A tryptophan, the only aromatic residue in the site, stands out on this face of acylphosphatase from an unclassified member of Candidatus Cloacimonadota. The surrounding strands and a neighbouring helix mix hydrophobic side chains with glutamates and arginines.

Target sequence: MHSWKIIARGRVQGVGFRHYAQTCARRCGITGYVRNLYDGSVLIEATGDQESLNRFCELLRNANRFIDVRELEIIEQDKTVMYNDFQIL

Starting nanobody sequence: EVQLVESGGGLVQPGGSLRLSCAASAFIIRYLTMSWVRQAPGKGLEWIGRIGAAGETDYNPSLKSLVTISRDNSKNTLYLQMNSLRAEDTATYYCARYSVFTGGLDYWGQGTTVTVSS

Folding the sequences together gives this model.
Amino acid sequence: MHSWKIIARGRVQGVGFRHYAQTCARRCGITGYVRNLYDGSVLIEATGDQESLNRFCELLRNANRFIDVRELEIIEQDKTVMYNDFQIL
Amino acid sequence: EVQLVESGGGLVQPGGSLRLSCAASAFIIRYLTMSWVRQAPGKGLEWIGRIGAAGETDYNPSLKSLVTISRDNSKNTLYLQMNSLRAEDTATYYCARYSVFTGGLDYWGQGTTVTVSS
């Protein structure tokens, strides 16, 4: 189990990205949360095994024509945080 | 902590080849644009090129016949292959993380020095 801090940048606010992220997380077995940041980016804290986290990030990067993820910054956390579900905040 | 560490520099003869590495730690480079920049002694910074998340490359036109940028996502490592090296390629070589959002390089390595000399 690993925890990743993910920052998505691009056209990611106001375009359904947080709902898309929640759907992808549930499909991949990822727990955590997603929220908008003031700078127009989206923060995700995601917990899962490495293969599930990799699959999750592939889905985030290749969303739909309304969502344009131009950059995913992924920072590996040294401490694993356990969540019960994946929430939109 | 978040780090970029360049390696593989050293002394090489004119006409030689060298591959530089840039290992990233505590962050993942797979979905980022990564860049190489160099600085010759007493000169300003010279952009070498970049590689994007899908593997698309863009090079300084004056260097494109000399260099190839690649990435190994499984090793979280960026590479710069240099061929047919000349004395003018003597420089400190830096890898850097590019942000498409800010349009600039936001994290830099400490550099690795290449000396091309007979």

Residues are numbered sequentially along each chain, not by an antibody scheme. All structures and outcomes here are computed predictions, and real binding may differ. Each trial makes substitutions in the template, the best binder so far, and is compared with it.

## Trial 1: Y31H

Y31H is predicted to diminish binding. The binder's Tyr31, in CDR1, lies against target Cys57, Glu58 and Arg61 on the helix and Leu72 and Ile74 on a strand, and hydrogen-bonds to Glu58. Histidine yields no reliable pose, perhaps because its smaller, more polar ring fills this space poorly.

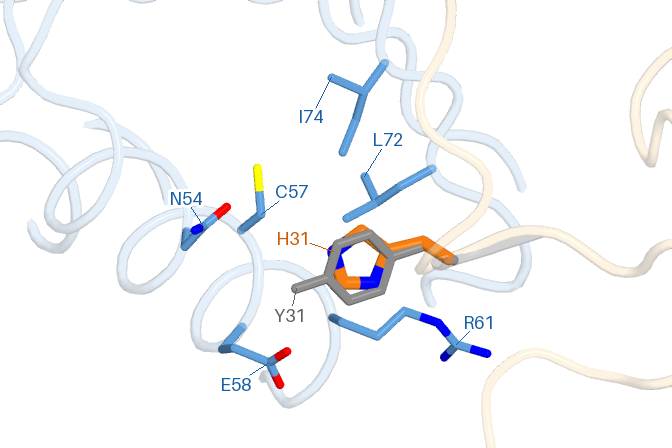
Y31H overlaid on the template's pose near target Glu58, Arg61 and Ile74, with the old side chain gray, the new one orange and target residues blue. These views use one predicted model apiece and draw its polar contacts as dashes; only those that persist from model to model count as bonds in the text.

## Trial 2: I28P, Y31S, A53I, V100A

Predicted affinity falls with I28P, Y31S, A53I and V100A, and the binder's placement becomes uncertain. In the template, binder Ile28 touches target Trp4, Ile74 and Glu76 and forms a main-chain hydrogen bond with Ile74. Proline, which lacks an amide hydrogen, could disturb that pairing, and serine removes the ring at 31, but no single substitution can be blamed.

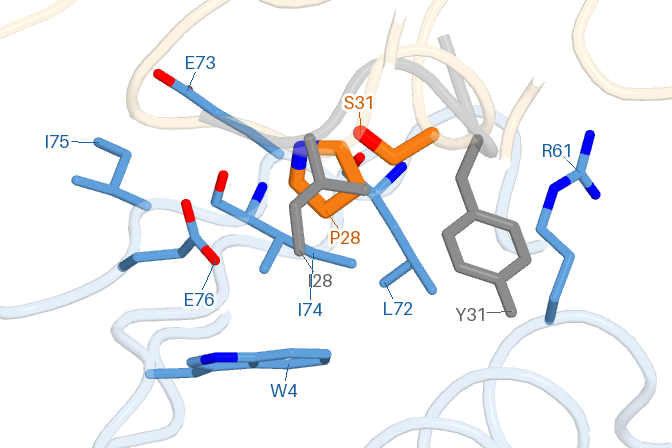
Y31S and I28P overlaid on the template's pose near target Trp4, Arg61 and Ile74.

## Trial 3: F27Y

With F27Y, the modelled interface deteriorates. Phe27 in the binder's CDR1 rests on target Ile75, whereas the tyrosine variant has no dependable pose. A hydroxyl may be unwelcome beside this nonpolar side chain.

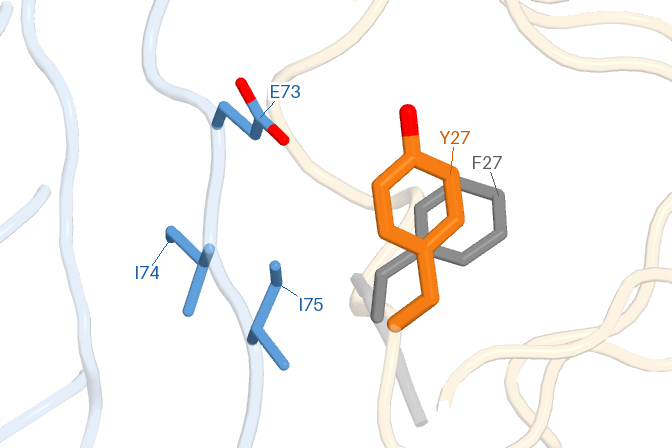
F27Y beside target Glu73, Ile74 and Ile75.

## Trial 4: A26S, I28Q, Y31G, V100I

The variant carrying A26S, I28Q, Y31G and V100I is predicted to bind more weakly. Binder Ala26 and Val100 use their backbones to bond to target Glu76 and Glu71, which their replacements could also do in principle. Losing hydrophobic packing at 28 and 31 seems the likelier cost, though the pose is too uncertain to tell.

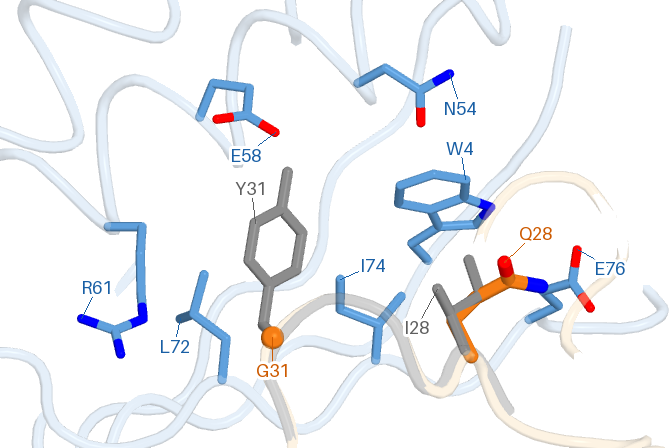
Y31G and I28Q overlaid on the template's pose near target Trp4, Glu58 and Ile74.

## Trial 5: A53G

A53G lowers predicted affinity and leaves the pose unresolved. Ala53, in the binder's CDR2, only grazes target Arg61, so the contacts explain little. Glycine may make the loop too flexible.

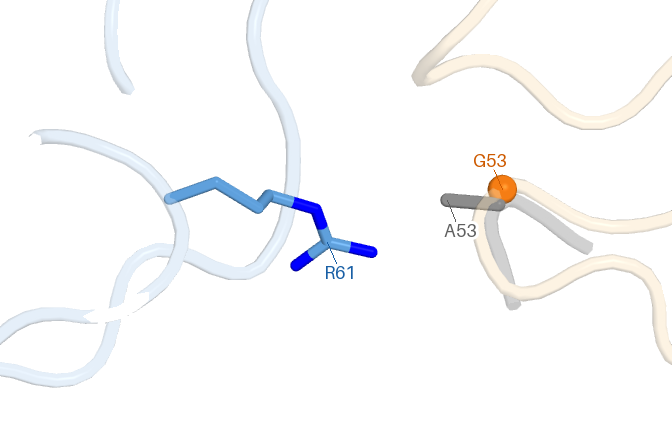
A53G beside target Arg61.

## Trial 6: A54R

A54R is predicted to boost binding greatly, and this variant becomes the template. Binder Ala54 has no stable contact, while arginine sits near target Arg61, a pairing of like charges that does not explain the gain. The benefit may come from shifts elsewhere: binder Val2 now meets target Ile75, and binder Phe101 reaches target Glu71 as binder Leu32 and Val100 lose their hold on it.

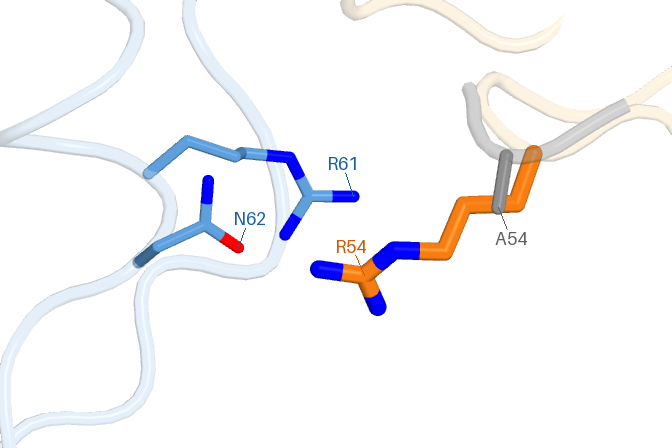
A54R beside target Arg61 and Asn62.

## Trial 7: Y31S

Predicted affinity falls steeply with Y31S, and no trustworthy pose emerges. Serine keeps a hydroxyl, but is probably too short to reach target Glu58 or to bridge helix and strand as the binder's tyrosine does.

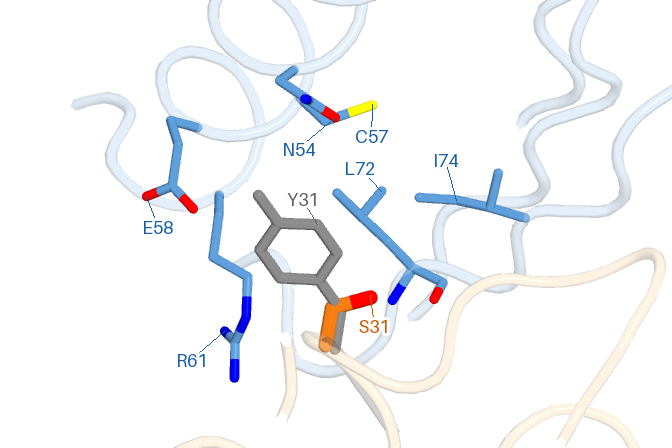
Y31S overlaid on the template's pose near target Cys57, Glu58 and Leu72.

## Trial 8: I28V, L32H, R54K, T102N

Together, I28V, L32H, R54K and T102N are predicted to diminish binding severely. Valine shortens the binder side chain that covers target Trp4 and Ile74, and lysine keeps the charge at 54 without arginine's guanidinium group. Binder Leu32 and Thr102 have only marginal contacts to lose. The variant cannot be placed reliably, and the effects cannot be separated.

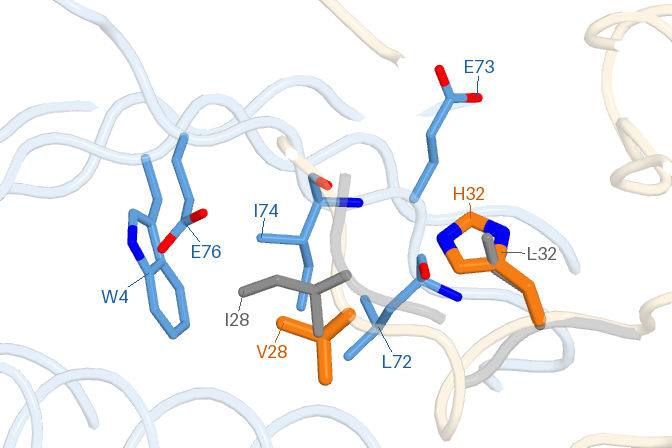
I28V and L32H overlaid on the template's pose near target Trp4, Glu73 and Ile74.

## Trial 9: T102Y

The modelled interface deteriorates sharply with T102Y. Thr102, in the binder's CDR3, skims target Arg9, and tyrosine finds no lasting partner. The cost may be indirect: despite new contacts elsewhere, binder Ser99 loses its hydrogen bond to target Glu71, and binder Val2 leaves target Ile75.

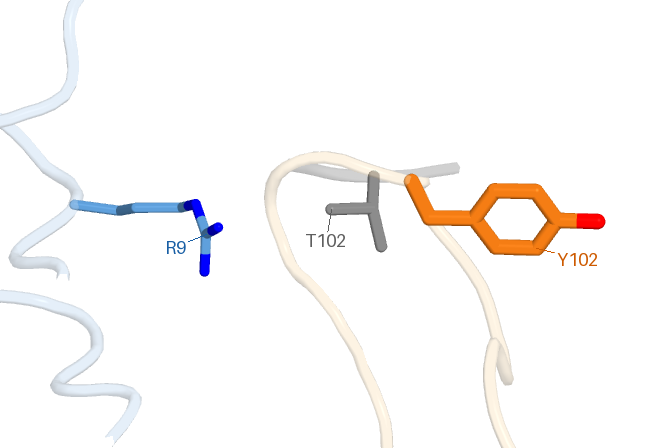
T102Y beside target Arg9.

## Trial 10: I28F, Y31F, L32I, F101A

Combining I28F, Y31F, L32I and F101A brings a large fall in predicted affinity, with no settled pose. The binder gains bulk beside target Trp4, loses the hydroxyl that bonds to target Glu58, and gives up the ring lying on target Arg9, Gly10, Arg70 and Glu71. Any of these could contribute.

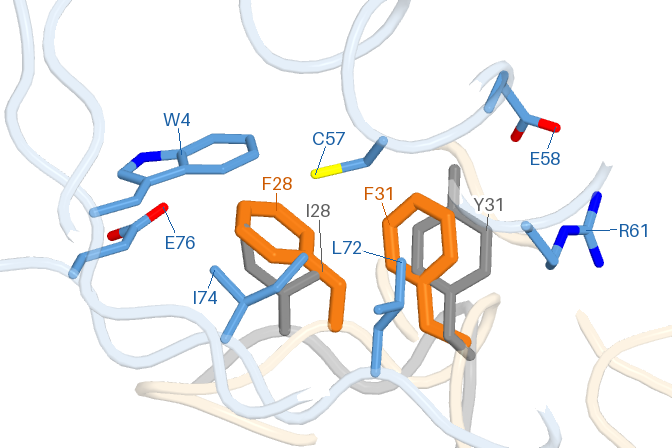
Y31F and I28F near target Trp4, Glu58 and Ile74.

## Trial 11: Y31F

With Y31F alone, the nanobody is predicted to bind far more weakly. Phenylalanine still touches target Cys57, Glu58, Arg61, Leu72 and Ile74, but cannot hydrogen-bond to Glu58. Some contacts shift elsewhere, yet the only chemical difference is the hydroxyl, which suggests that ring packing is not enough here.

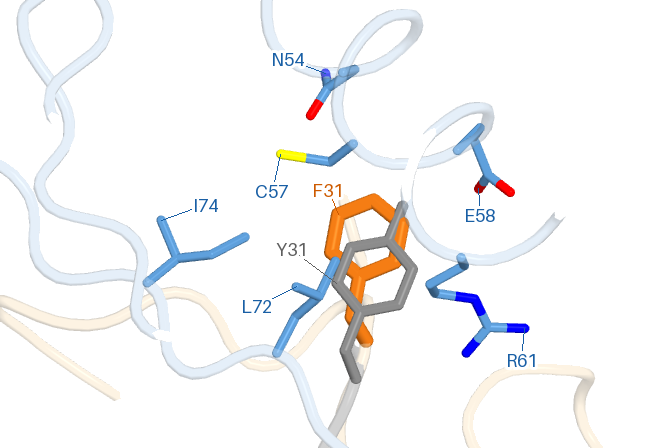
Y31F among target Cys57, Glu58, Arg61, Leu72 and Ile74.

## Trial 12: Y31M

Y31M is predicted to diminish binding greatly, and the pose is in doubt. Methionine is hydrophobic but offers neither a flat ring nor a hydrogen-bond donor for target Glu58. Read alongside histidine, serine and phenylalanine, it implies that binder position 31 needs both tyrosine's ring and its hydroxyl.

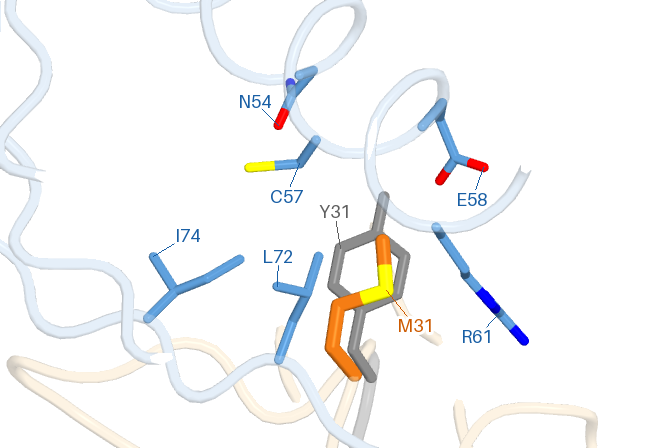
Y31M near target Glu58, Arg61 and Leu72.

## Trial 13: F101A

Predicted affinity falls with F101A. The binder's Phe101 spreads over target Arg9, Gly10, Arg70 and Glu71, while alanine reaches only Arg9. Binder Tyr31 gains hydrogen bonds to the backbones of target Glu58 and Leu72, apparently too little to offset the lost packing.

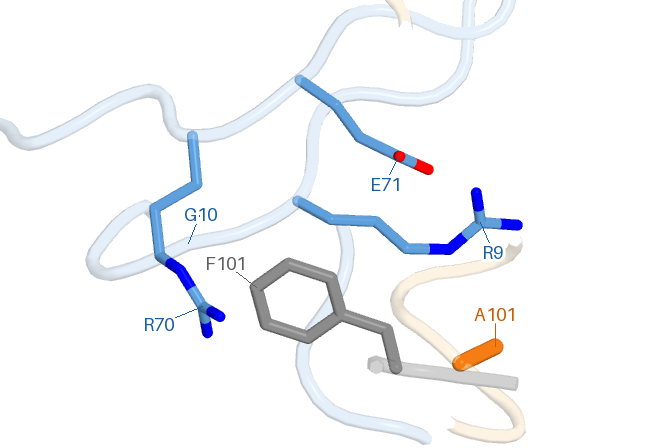
F101A beside target Arg9, Gly10, Arg70 and Glu71.

## Trial 14: F27I, S99P, V100L, F101R

The modelled interface improves with F27I, S99P, V100L and F101R, and all four enter the template. Binder Ile27 settles on target Ile75, and binder Leu100 on target Arg70 and Glu71, where their predecessors made only glancing contact. Binder Arg101 trades the ring's packing for a salt bridge with Asp39 in a target loop, while Pro99 gives up serine's hydrogen bond to target Glu71. The binder's CDR2 also gains hydrogen bonds to target Arg61. The credit belongs to the set as a whole.

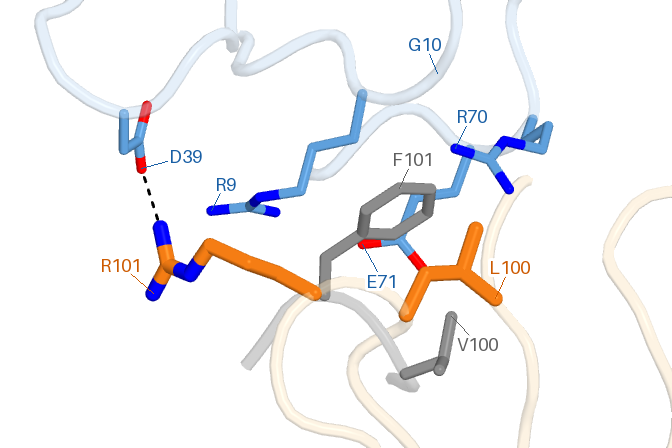
F101R and V100L near target Arg9, Asp39, Arg70 and Glu71.

## Trial 15: I27V, I28V, L32D, Y98F

I27V, I28V, L32D and Y98F send predicted affinity sharply down, leaving no credible pose. The valines trim binder side chains that cover target Ile75, Trp4 and Ile74. Binder Leu32 leans on target Glu73, so aspartate there may be repelled, although this trial does not isolate that effect.

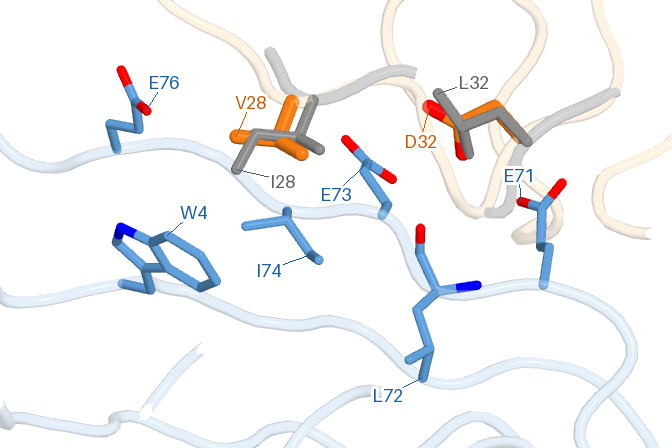
I28V and L32D overlaid on the template's pose near target Trp4, Glu73 and Ile74.

## Trial 16: A26G, Y31F, A53S, L100V

A design with A26G, Y31F, A53S and L100V is predicted to bind much more weakly. Binder Gly26 keeps the main-chain bond to target Glu76, and Ser53 adds a hydrogen bond to the backbone of target Arg70. However, binder Phe31 loses the bond to target Glu58, and Val100 no longer holds against target Arg70 and Glu71. Trial 11 makes Y31F a likely contributor.

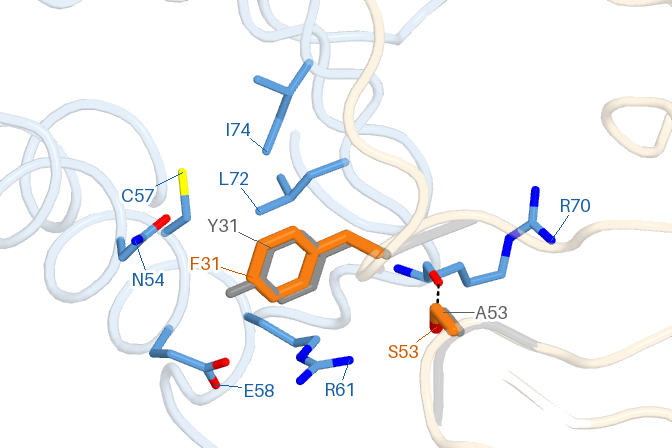
Y31F and A53S near target Glu58, Arg61 and Arg70.

## Trial 17: Y31F, L32D, Y98H, Y107V

Under Y31F, L32D, Y98H and Y107V, the modelled interface deteriorates severely and the pose is unreliable. Binder Tyr98 and Tyr107 merely brush target Glu71 and Glu73. Suspicion therefore falls more on the missing hydroxyl at 31 and the acid introduced near target Glu73.

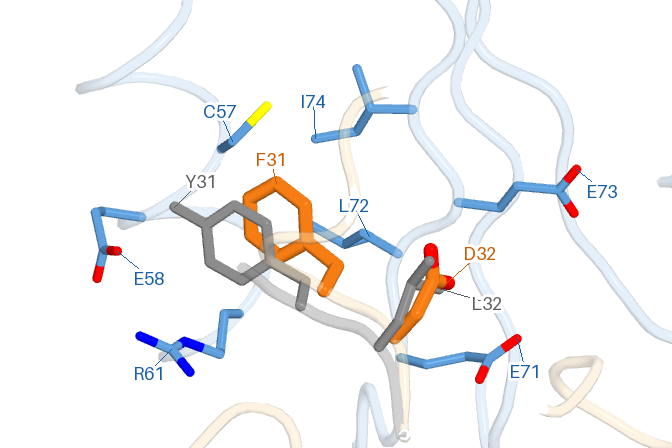
Y31F and L32D overlaid on the template's pose near target Glu58, Glu71 and Glu73.

## Trial 18: P99S

P99S is predicted to boost binding and is carried into the template. It restores the original residue, so the gain in trial 14 probably comes despite the proline. Neither residue at 99 contacts the target steadily here, but binder Tyr31 gains a hydrogen bond to the backbone of target Glu58. A less constrained CDR3 may let the binder seat better.

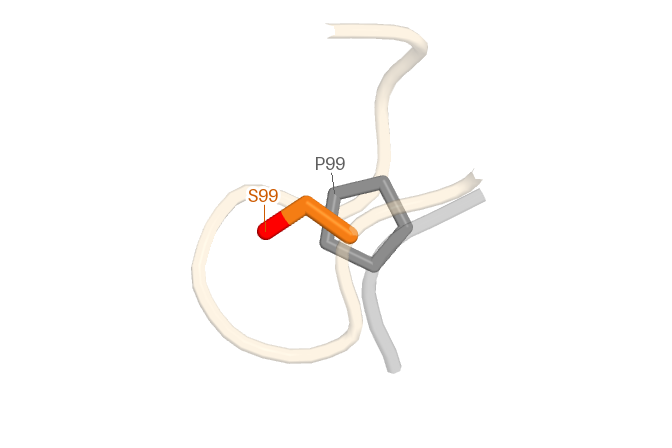
P99S, with no target residue close enough to be drawn.

## Trial 19: I28M, R30F, Y31L, Y98N

Predicted affinity falls heavily with I28M, R30F, Y31L and Y98N, and no clear pose remains. In the template, target Glu58 forms a salt bridge with binder Arg30 and accepts hydrogen bonding from binder Tyr31. Phenylalanine and leucine side chains can supply neither, a plausible cause, though altered packing on target Trp4 may also matter.

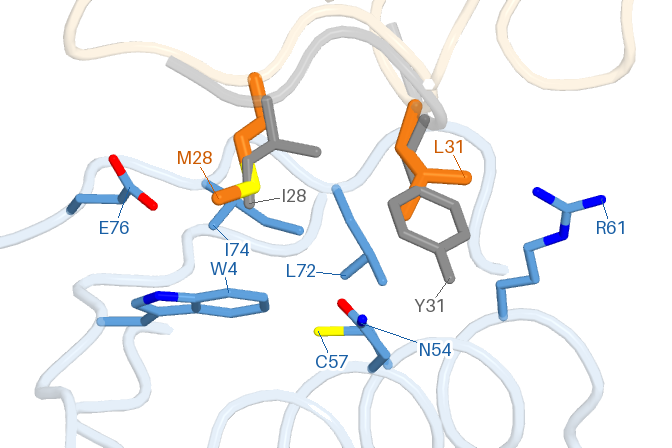
Y31L and I28M overlaid on the template's pose near target Trp4, Arg61 and Ile74.

## What the predictions favor

The best design is that of trial 18. It differs from the start by F27I, A54R, V100L and F101R, and is predicted to bind far more tightly.

Final sequence: EVQLVESGGGLVQPGGSLRLSCAASAIIIRYLTMSWVRQAPGKGLEWIGRIGARGETDYNPSLKSLVTISRDNSKNTLYLQMNSLRAEDTATYYCARYSLRTGGLDYWGQGTTVTVSS

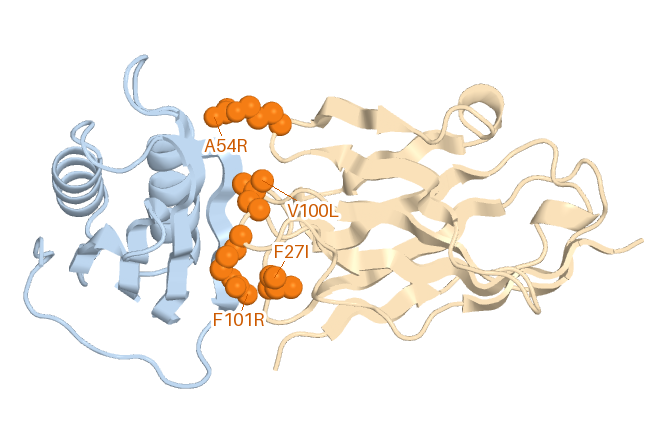
The whole final complex, with the target pale blue, the binder pale orange and side chains that differ from the start as orange spheres.

CDR1 carries the core of the modelled interface. The predictions favor tyrosine at binder position 31, with its ring between the target's helix and strand and its hydroxyl on target Glu58, which binder Arg30 also engages. They favor nonpolar side chains along the strand: isoleucine at 27 for target Ile75, isoleucine at 28 for target Trp4 and Ile74, and leucine at 32 against target Glu73. The backbones of binder residues 26 and 28 pair with that strand. Positions 28 and 32 change only in combinations, so their preferences are less certain.

In CDR2, arginine is favored at 54. Despite the like charge nearby, in the final model it lies against target Arg61 and hydrogen-bonds to target Asn62 and the backbones of Arg61 and Val69. In CDR3, the favored combination is serine at 99, leucine at 100 against target Arg9, Arg70 and Glu71, and arginine at 101, although its salt bridge to target Asp39 is not among the final contacts.

The predictions argue against replacing binder Tyr31, even with phenylalanine, and against tyrosine at 27 or 102, glycine at 53, proline at 99 and alanine at 101. More tentatively, they discourage shortening binder Ile28 or placing an acid at 32, beside the target's glutamates.